Nanobody design notes: Cupin 2 conserved barrel domain-containing protein (Sordariaceae)

The target is a Cupin 2 conserved barrel domain-containing protein from Sordariaceae.

Target sequence: MNLNLCTPGNAPSGYAHSASWFQQRVGQVIPIGTNGSTLQVLNLQNTATATPLANDCQDLSVIVFEGTVEVILQDVPVFTLSRGGHWAVGVGKECKVRNPHKRSKAILYVVGTLVRGTAE

Starting nanobody, numbered sequentially rather than by an antibody scheme: QVQLVESGGGLVQAGGSLRLSCAASGYTSGIDIMGWFRQAPGKEREGVAAMDFSRDTPLYADSVKGRFTISRDKGKNTVYLQMDSLKPEDTATYYCAARVIYFNGLSIIHWGQGTQVTVSS

Co-folded model of the target and the binder:
Amino acid sequence: MNLNLCTPGNAPSGYAHSASWFQQRVGQVIPIGTNGSTLQVLNLQNTATATPLANDCQDLSVIVFEGTVEVILQDVPVFTLSRGGHWAVGVGKECKVRNPHKRSKAILYVVGTLVRGTAE
Amino acid sequence: QVQLVESGGGLVQAGGSLRLSCAASGYTSGIDIMGWFRQAPGKEREGVAAMDFSRDTPLYADSVKGRFTISRDKGKNTVYLQMDSLKPEDTATYYCAARVIYFNGLSIIHWGQGTQVTVSS
Repeated sequence: MNLNLCTPGNAPSGYAHSASWFQQRVGQVIPIGTNGSTLQVLNLQNTATATPLANDCQDLSVIVFEGTVEVILQDVPVFTLSRGGHWAVGVGKECKVRNPHKRSKAILYVVGTLVRGTAE
Repeated sequence: QVQLVESGGGLVQAGGSLRLSCAASGYTSGIDIMGWFRQAPGKEREGVAAMDFSRDTPLYADSVKGRFTISRDKGKNTVYLQMDSLKPEDTATYYCAARVIYFNGLSIIHWGQGTQVTVSS
């Protein structure tokens, strides 16, 4: 058996949470499934710089819940996405995101799914 | 951000014991699991033991169950590996590692520099 640091640390307990429940827990990584899946809510308010997204253990699916973001790959803006838009970041890969609108917030839902058999 | 410093390695005869320590400093509030890996010359690095901080639950590789015990100080960012009934095949460089969940969407594994454990027959 191969032990690694990507072993799920959480058992599932809930199957439904309101948007306001998650909005009160911005930045926290919340378990949402039986397979090590997680949700992290990001609020991109008042940022002049791009925010990196990367995870050494999980594939990330990112959904724009509110507002608009620029998705940046290798320092080049490649997508502009609004509410309902989404993209993916593979385990060990990085993108950056930026809220281009100073007077409005952007809310992202970052869903992480463990990749089975991941060694360090 | 996170710095991991191992200590407690050394030379010991088979059947003996050693206790390794790993202290984390810097941005430690995001650590959700810490553990120990080892690498012997010519072999791949392998996991030894880990502590899940959210559940306070240890995990062990099959090869060390019953001989090694991982623990931590509550309220501190320090983990320990008590290694008993040591065998020559436990000889390796032992590395501390920590998974850090950053507030800004990063989840990164950080590594210490390693401490040598040598078990003579």

All structures here are computed, and every change in binding is a structure prediction model's judgment of the variant's interface, not a laboratory measurement.

Round 1 combines R55M in CDR2 with L106D in CDR3, and the pair ranks lower than the incumbent, the best design so far, which stays in place. In the incumbent, Arg55 lies against the target's Gly9 and Asn10, while Leu106 rests on Pro52 and Ala54. The model offers no placement it trusts for either new side chain. Aspartate puts a charge where a greasy side chain had met Pro52 and Ala54, which may hurt, but the two edits cannot be told apart.

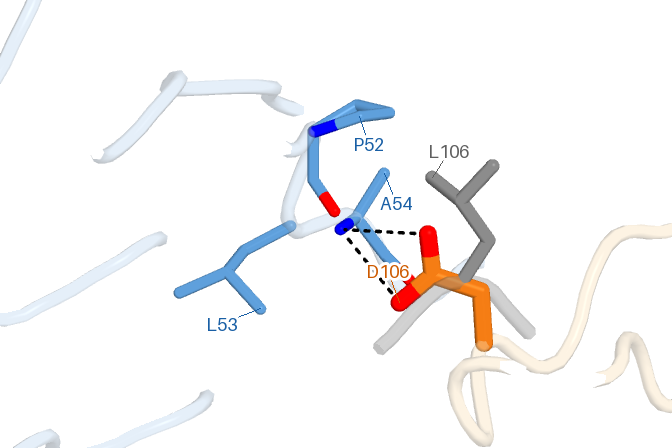
Close-up of L106D, with the old side chain in gray, the new one in orange and the target's Pro52, Leu53 and Ala54 in blue. These views use one predicted model apiece and draw its polar contacts as dashes; a bond that most other predictions lack is treated as absent in the text.

Round 2 tries M34D in CDR1. Predicted binding is much weaker, and the edit is dropped. Met34 only grazes the target's Leu5, and where Asp34 would sit is left unresolved. A likely reason is that a charged side chain is a poor neighbor for a leucine.

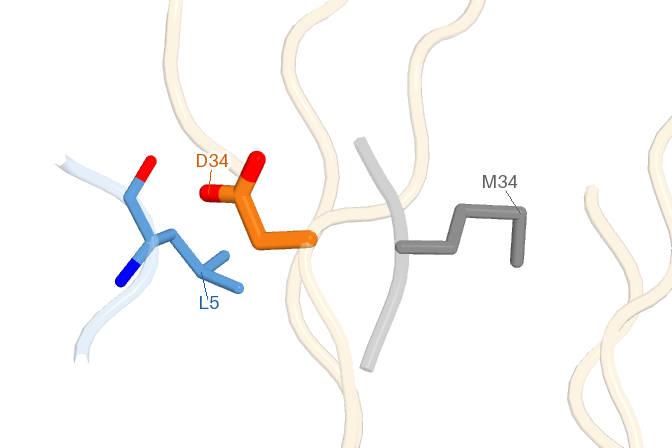
M34D laid onto the earlier design's pose, with the target's Leu5.

Round 3 joins L59F in CDR2 + N104K in CDR3, a double edit that ranks far lower than the incumbent and is not kept. Leu59 had been lying against the target's Leu3, and Asn104 had been lightly touching Leu42, Thr51, Pro52 and Leu53. Neither replacement gets a reliable position. Lysine is longer than asparagine and carries a charge, phenylalanine is bulkier than leucine, and either change could be the costly one.

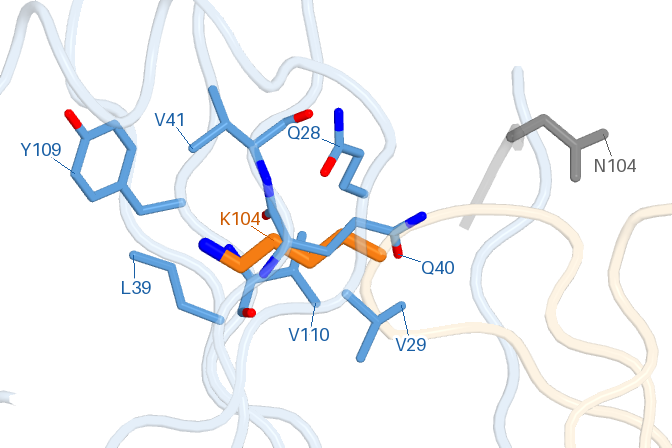
N104K laid onto the earlier design's pose, with target residues including Gln40, Val41 and Tyr109.

Round 4 makes A97N, at the start of CDR3, and it underperforms badly in silico, leaving the incumbent unchanged. Ala97 makes only slight contact with the target's Leu5. The model cannot say with confidence what Asn97 touches. Asparagine is larger and more polar than alanine, and probably fits less well beside that leucine.

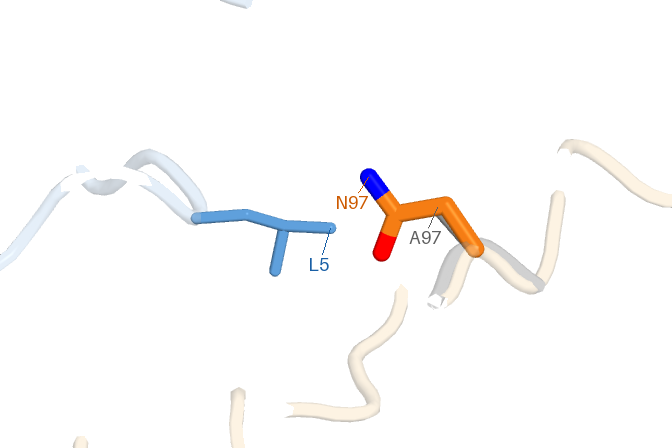
A97N laid onto the earlier design's pose, with the target's Leu5.

Round 5 returns to CDR3 with L106Y, which is predicted to impair binding, so Leu106 stays. That leucine sits on the target's Pro52 and Ala54, and the contacts of Tyr106 remain uncertain. Tyrosine is larger, aromatic and carries a hydroxyl. Its extra bulk may be hard to fit here, though the model gives no clear view of a clash.

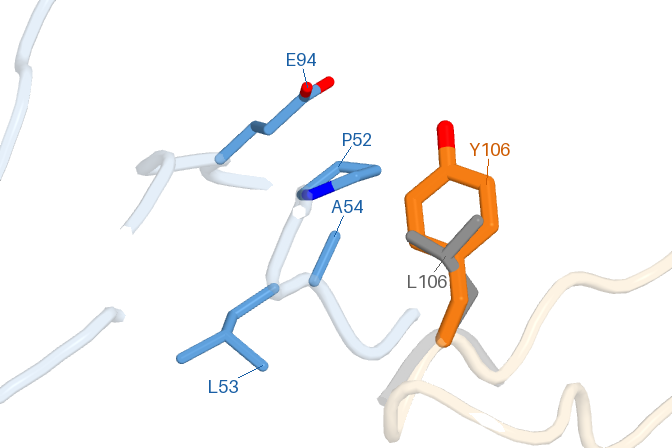
Close-up of L106Y with the target's Pro52, Leu53, Ala54 and Glu94.

Round 6 swaps a CDR2 acid for its amide, D52N, and the variant ranks lower; the incumbent holds. Asp52 comes only marginally near the target's Gly9, and Asn52 has no dependable placement. The edit removes a negative charge while barely altering size, so the charge may matter, but so slight a contact does not show how.

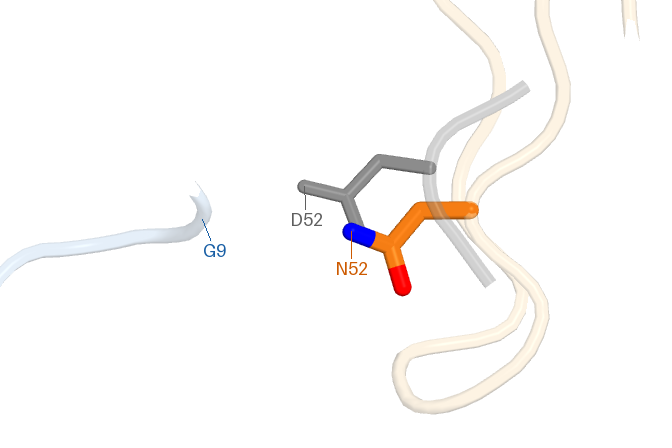
Close-up of D52N with the target's Gly9.

Round 7 places a glutamate in CDR1 with G35E. Predicted binding falls a long way, and Gly35 is retained. The glycine has just a passing contact with the target's Leu5, and the model is unsure where Glu35 goes. Going from no side chain to a long, charged one beside a leucine plausibly costs both space and compatibility.

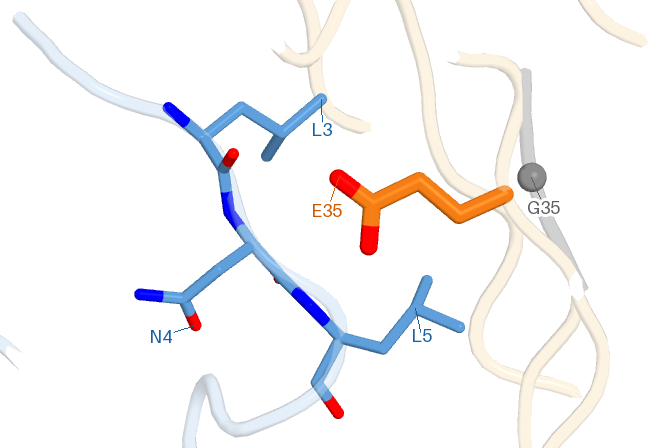
G35E laid onto the earlier design's pose, with the target's Leu3, Asn4 and Leu5.

Round 8 tests R99V in CDR3, and the result ranks far below the incumbent, which is kept. The side chain of Arg99 hydrogen-bonds to the backbone of the target's Leu5. Val99 is not confidently placed, but valine's side chain cannot form hydrogen bonds at all, so losing that bond is a reasonable explanation for the drop.

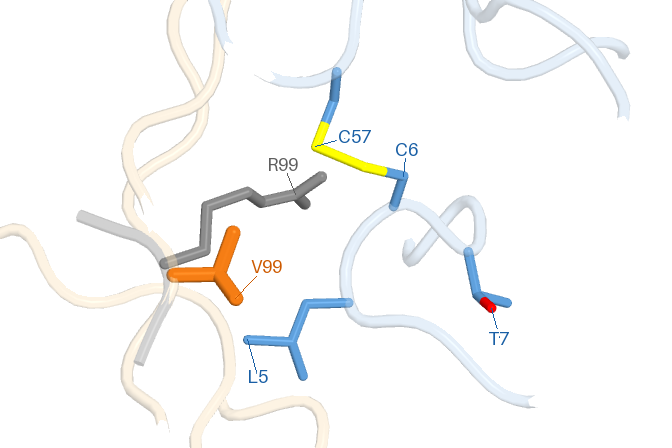
R99V laid onto the earlier design's pose, with the target's Leu5, Cys6, Thr7 and Cys57.

Round 9 moves to the far end of CDR3 with S107E, which is predicted to impair binding severely and goes no further. Ser107 pairs backbone to backbone with the target's Ala54 and Asp56, and also lies against Asn55. None of this can be confirmed for Glu107. Glutamate is larger than serine and shares its negative charge with nearby Asp56, so crowding, repulsion or both may be at work.

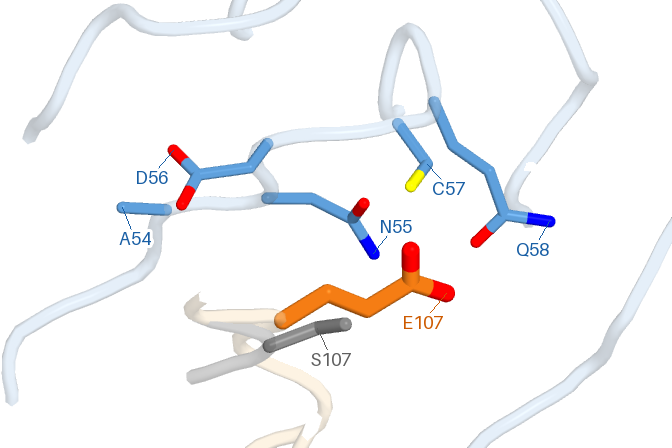
S107E laid onto the earlier design's pose, with the target's Ala54, Asn55, Asp56, Cys57 and Gln58.

Round 10 brings together A50D in CDR2 and S107L in CDR3. The pair ranks far lower, and the incumbent is untouched. Ala50 skims the target's Leu3 and Leu5, while Ser107 has the backbone pairing with Ala54 and Asp56 and the contact with Asn55. The model commits to no position for either new residue. Aspartate brings charge toward two leucines and leucine replaces a small polar side chain with a larger greasy one; the blame cannot be divided.

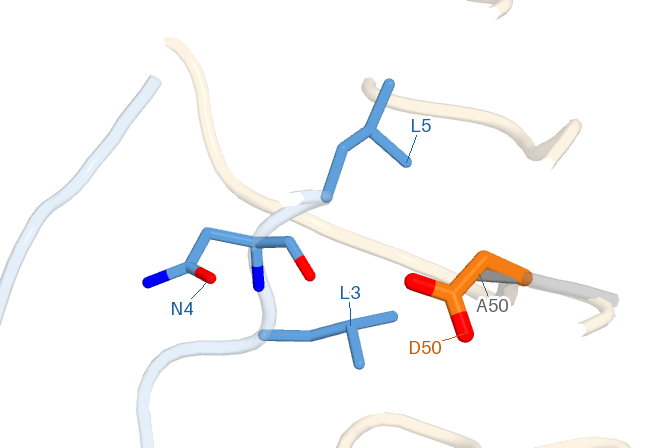
A50D laid onto the earlier design's pose, with the target's Leu3, Asn4 and Leu5.

Round 11 edits CDR2 with S54I, and predicted binding is weaker, so the serine remains. Ser54 has no lasting contact with the target, and Ile54 is not placed well enough to reveal a new one. The contacts therefore leave this result unexplained.

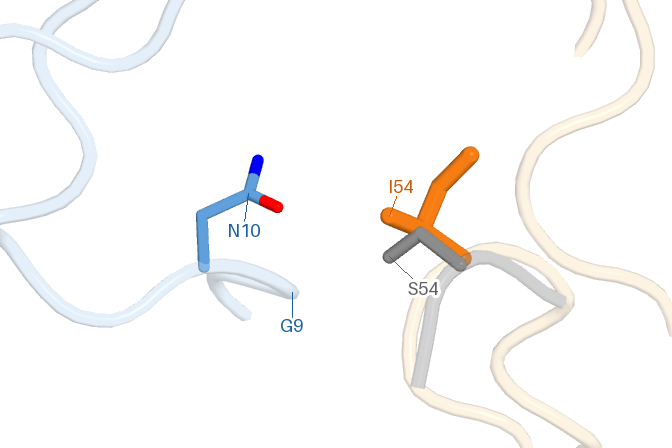
S54I laid onto the earlier design's pose, with the target's Gly9 and Asn10.

Round 12 exchanges one aliphatic side chain for another, L106I, in CDR3. It underperforms the incumbent in silico and is set aside. Leu106 rests on the target's Pro52 and Ala54, whereas the contacts of Ile106 are unclear. The two side chains are equally greasy and similar in size but branch differently, which suggests that shape counts here as well as greasiness.

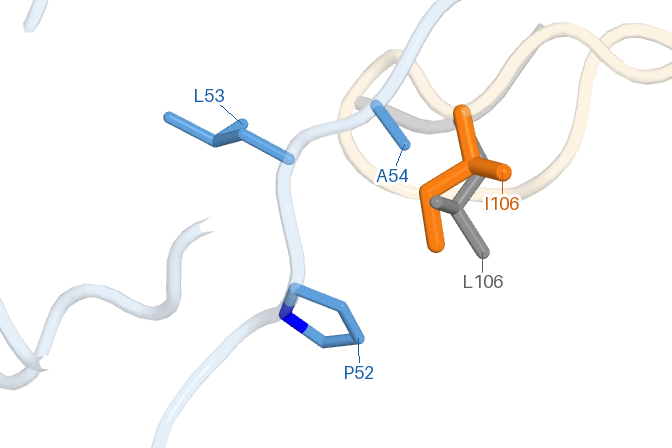
Close-up of L106I with the target's Pro52, Leu53 and Ala54.

Round 13 puts an aromatic residue in CDR3 with S107Y, and this variant too ranks lower than the incumbent, which carries on. Ser107 has its backbone bonds to the target's Ala54 and Asp56 and its contact with Asn55; whether Tyr107 preserves them is not something the model can settle. Tyrosine keeps a hydroxyl but is much larger than serine, so size is the likelier problem.

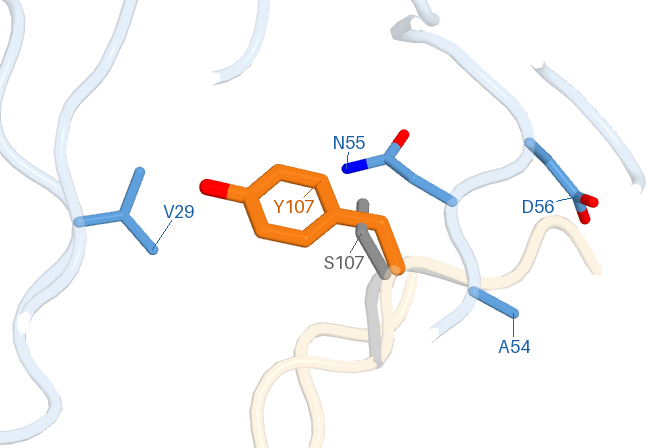
Close-up of S107Y with the target's Val29, Ala54, Asn55 and Asp56.

Round 14 makes A50Y in CDR2, and predicted binding is far weaker; Ala50 stays. The alanine lightly touches the target's Leu3 and Leu5. No trustworthy position emerges for Tyr50. Here the edit stands alone, and the large increase in size at a close-fitting spot is the simplest explanation.

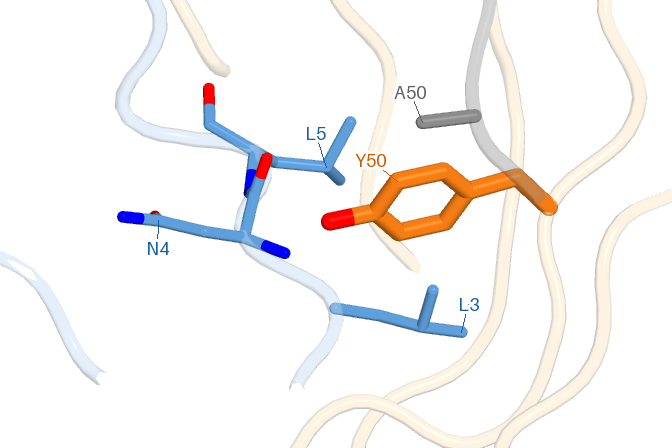
Close-up of A50Y with the target's Leu3, Asn4 and Leu5.

Round 15 gives CDR3 a side chain where it had none, G105T, and the variant outperforms the incumbent in silico and replaces it. Gly105 had a backbone-to-backbone hydrogen bond with the target's Ala54. Thr105 keeps it, adds a side-chain hydrogen bond to the backbone of Pro52, and lies against Leu42, Thr51 and Leu53. Next to it, Asn104 gains a side-chain bond to the backbone of Gly27 and a bond from its own backbone to Gln40. Ile101 loses its contact with Val29, and Phe103 its contact with Gly27. Threonine offers both a hydroxyl and a methyl group, which probably accounts for much of the gain.

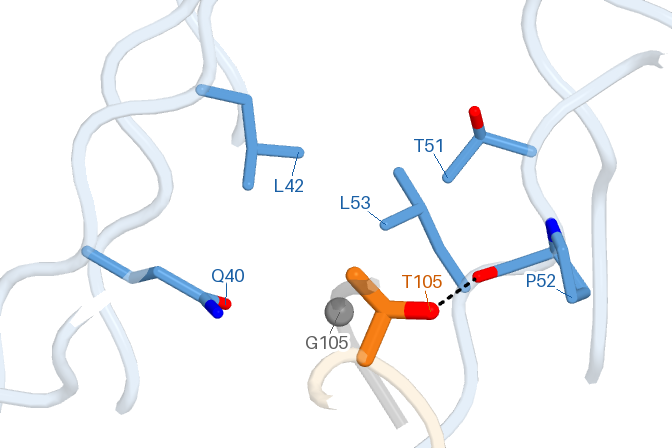
Close-up of G105T with the target's Gln40, Leu42, Thr51, Pro52 and Leu53.

Round 16 pairs L59D in CDR2 with S107T in CDR3, and the double variant ranks higher, becoming the new incumbent. Asp59 still lies against the target's Leu3, as Leu59 did. Thr107 keeps the backbone pairing with Ala54 and Asp56 and the contact with Asn55. With the listed contacts unchanged, they do not explain the improvement, nor do they show which edit is responsible.

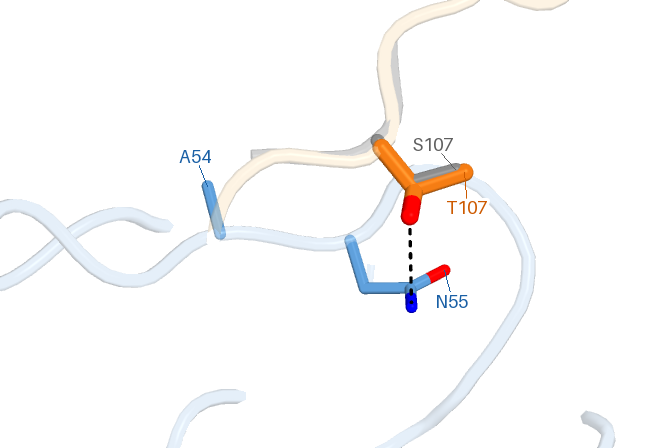
Close-up of S107T with the target's Ala54 and Asn55.

Round 17 revisits CDR3 with L106V, which is predicted to improve binding and is carried forward. In this incumbent, Leu106 lies against the target's Pro52, Leu53 and Ala54; the shorter Val106 keeps the first two and gives up Ala54. Phe103 gains contact with Pro52, while Thr105 loses its backbone bond with Ala54. Valine may let the loop settle differently, but with contacts both won and lost, the cause stays open.

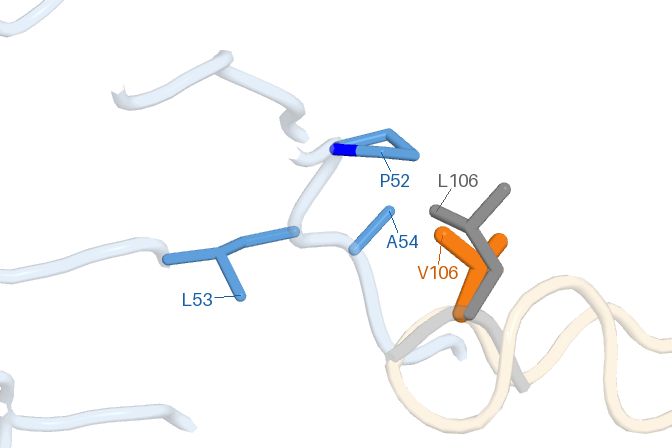
Close-up of L106V with the target's Pro52, Leu53 and Ala54.

Round 18 joins R55L in CDR2 and A98L in CDR3, and the combination ranks far lower, so the incumbent stands. By this stage Arg55 has no lasting contact with the target, and neither does Leu55. Ala98 and Leu98 alike just brush Leu5, and Ile109 even picks up contact with Cys57. Nothing in these contacts accounts for so large a drop, and the two edits are not separated.

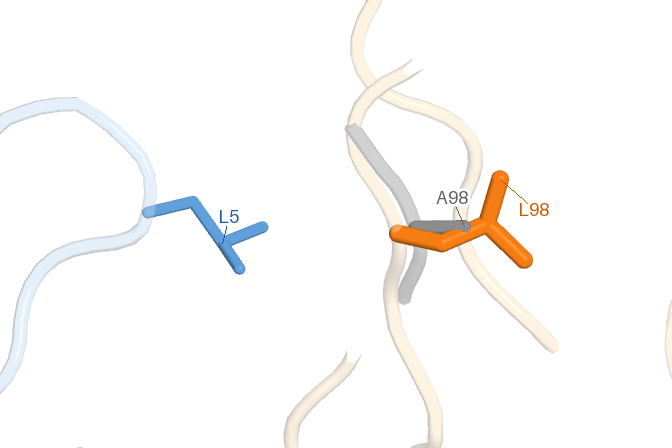
Close-up of A98L with the target's Leu5.

The overall best is the design from round 17, which carries L59D + G105T + L106V + S107T. Its predicted binding is far stronger than the starting design's, though the model is only moderately confident in the interface.

Final nanobody: QVQLVESGGGLVQAGGSLRLSCAASGYTSGIDIMGWFRQAPGKEREGVAAMDFSRDTPDYADSVKGRFTISRDKGKNTVYLQMDSLKPEDTATYYCAARVIYFNTVTIIHWGQGTQVTVSS

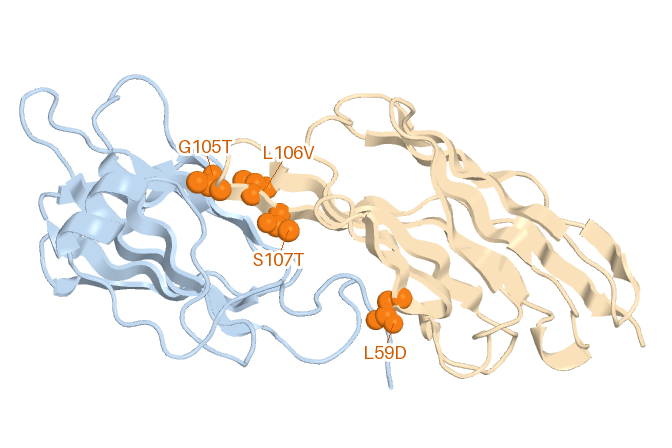
The whole final complex, with the target in pale blue, the binder in pale orange and the side chains that differ from the start as orange spheres.

What this target wants, as far as the predictions go, is a CDR3 that runs along its Thr51 to Asp56 stretch with modest side chains. Position 105 gives the clearest lesson: threonine, tested alone, is favored over glycine, and it both hydrogen-bonds and makes close contact. Position 107 seems to want something small and polar. Threonine is in the best design, though it arrived with L59D, while glutamate and tyrosine each rank lower on their own, and leucine does so alongside A50D. At position 106 a compact aliphatic side chain is favored. Valine improves on leucine once 59, 105 and 107 have changed, whereas isoleucine and tyrosine lose in the starting background, so the surroundings may matter as much as the residue.

The target's Leu5 is the other anchor. Ile33, Phe37 and Ile109 of the binder all lie against it, and the predictions favor keeping Arg99 for its side-chain bond to the Leu5 backbone. Around it, positions 34, 35, 50 and 97 are best left as they are: a charge at 34 or 35, asparagine at 97 or tyrosine at 50 each costs a great deal in the model.

Other positions call for more caution. Asn104 makes useful bonds in the final design, and its one replacement, lysine, fails only in company with L59F. Aspartate at 59 is accepted, but its own contribution is unknown. Asp52 and Ser54 are worth keeping even though their contacts do not show why, and changing Arg55 and Ala98 together is best avoided.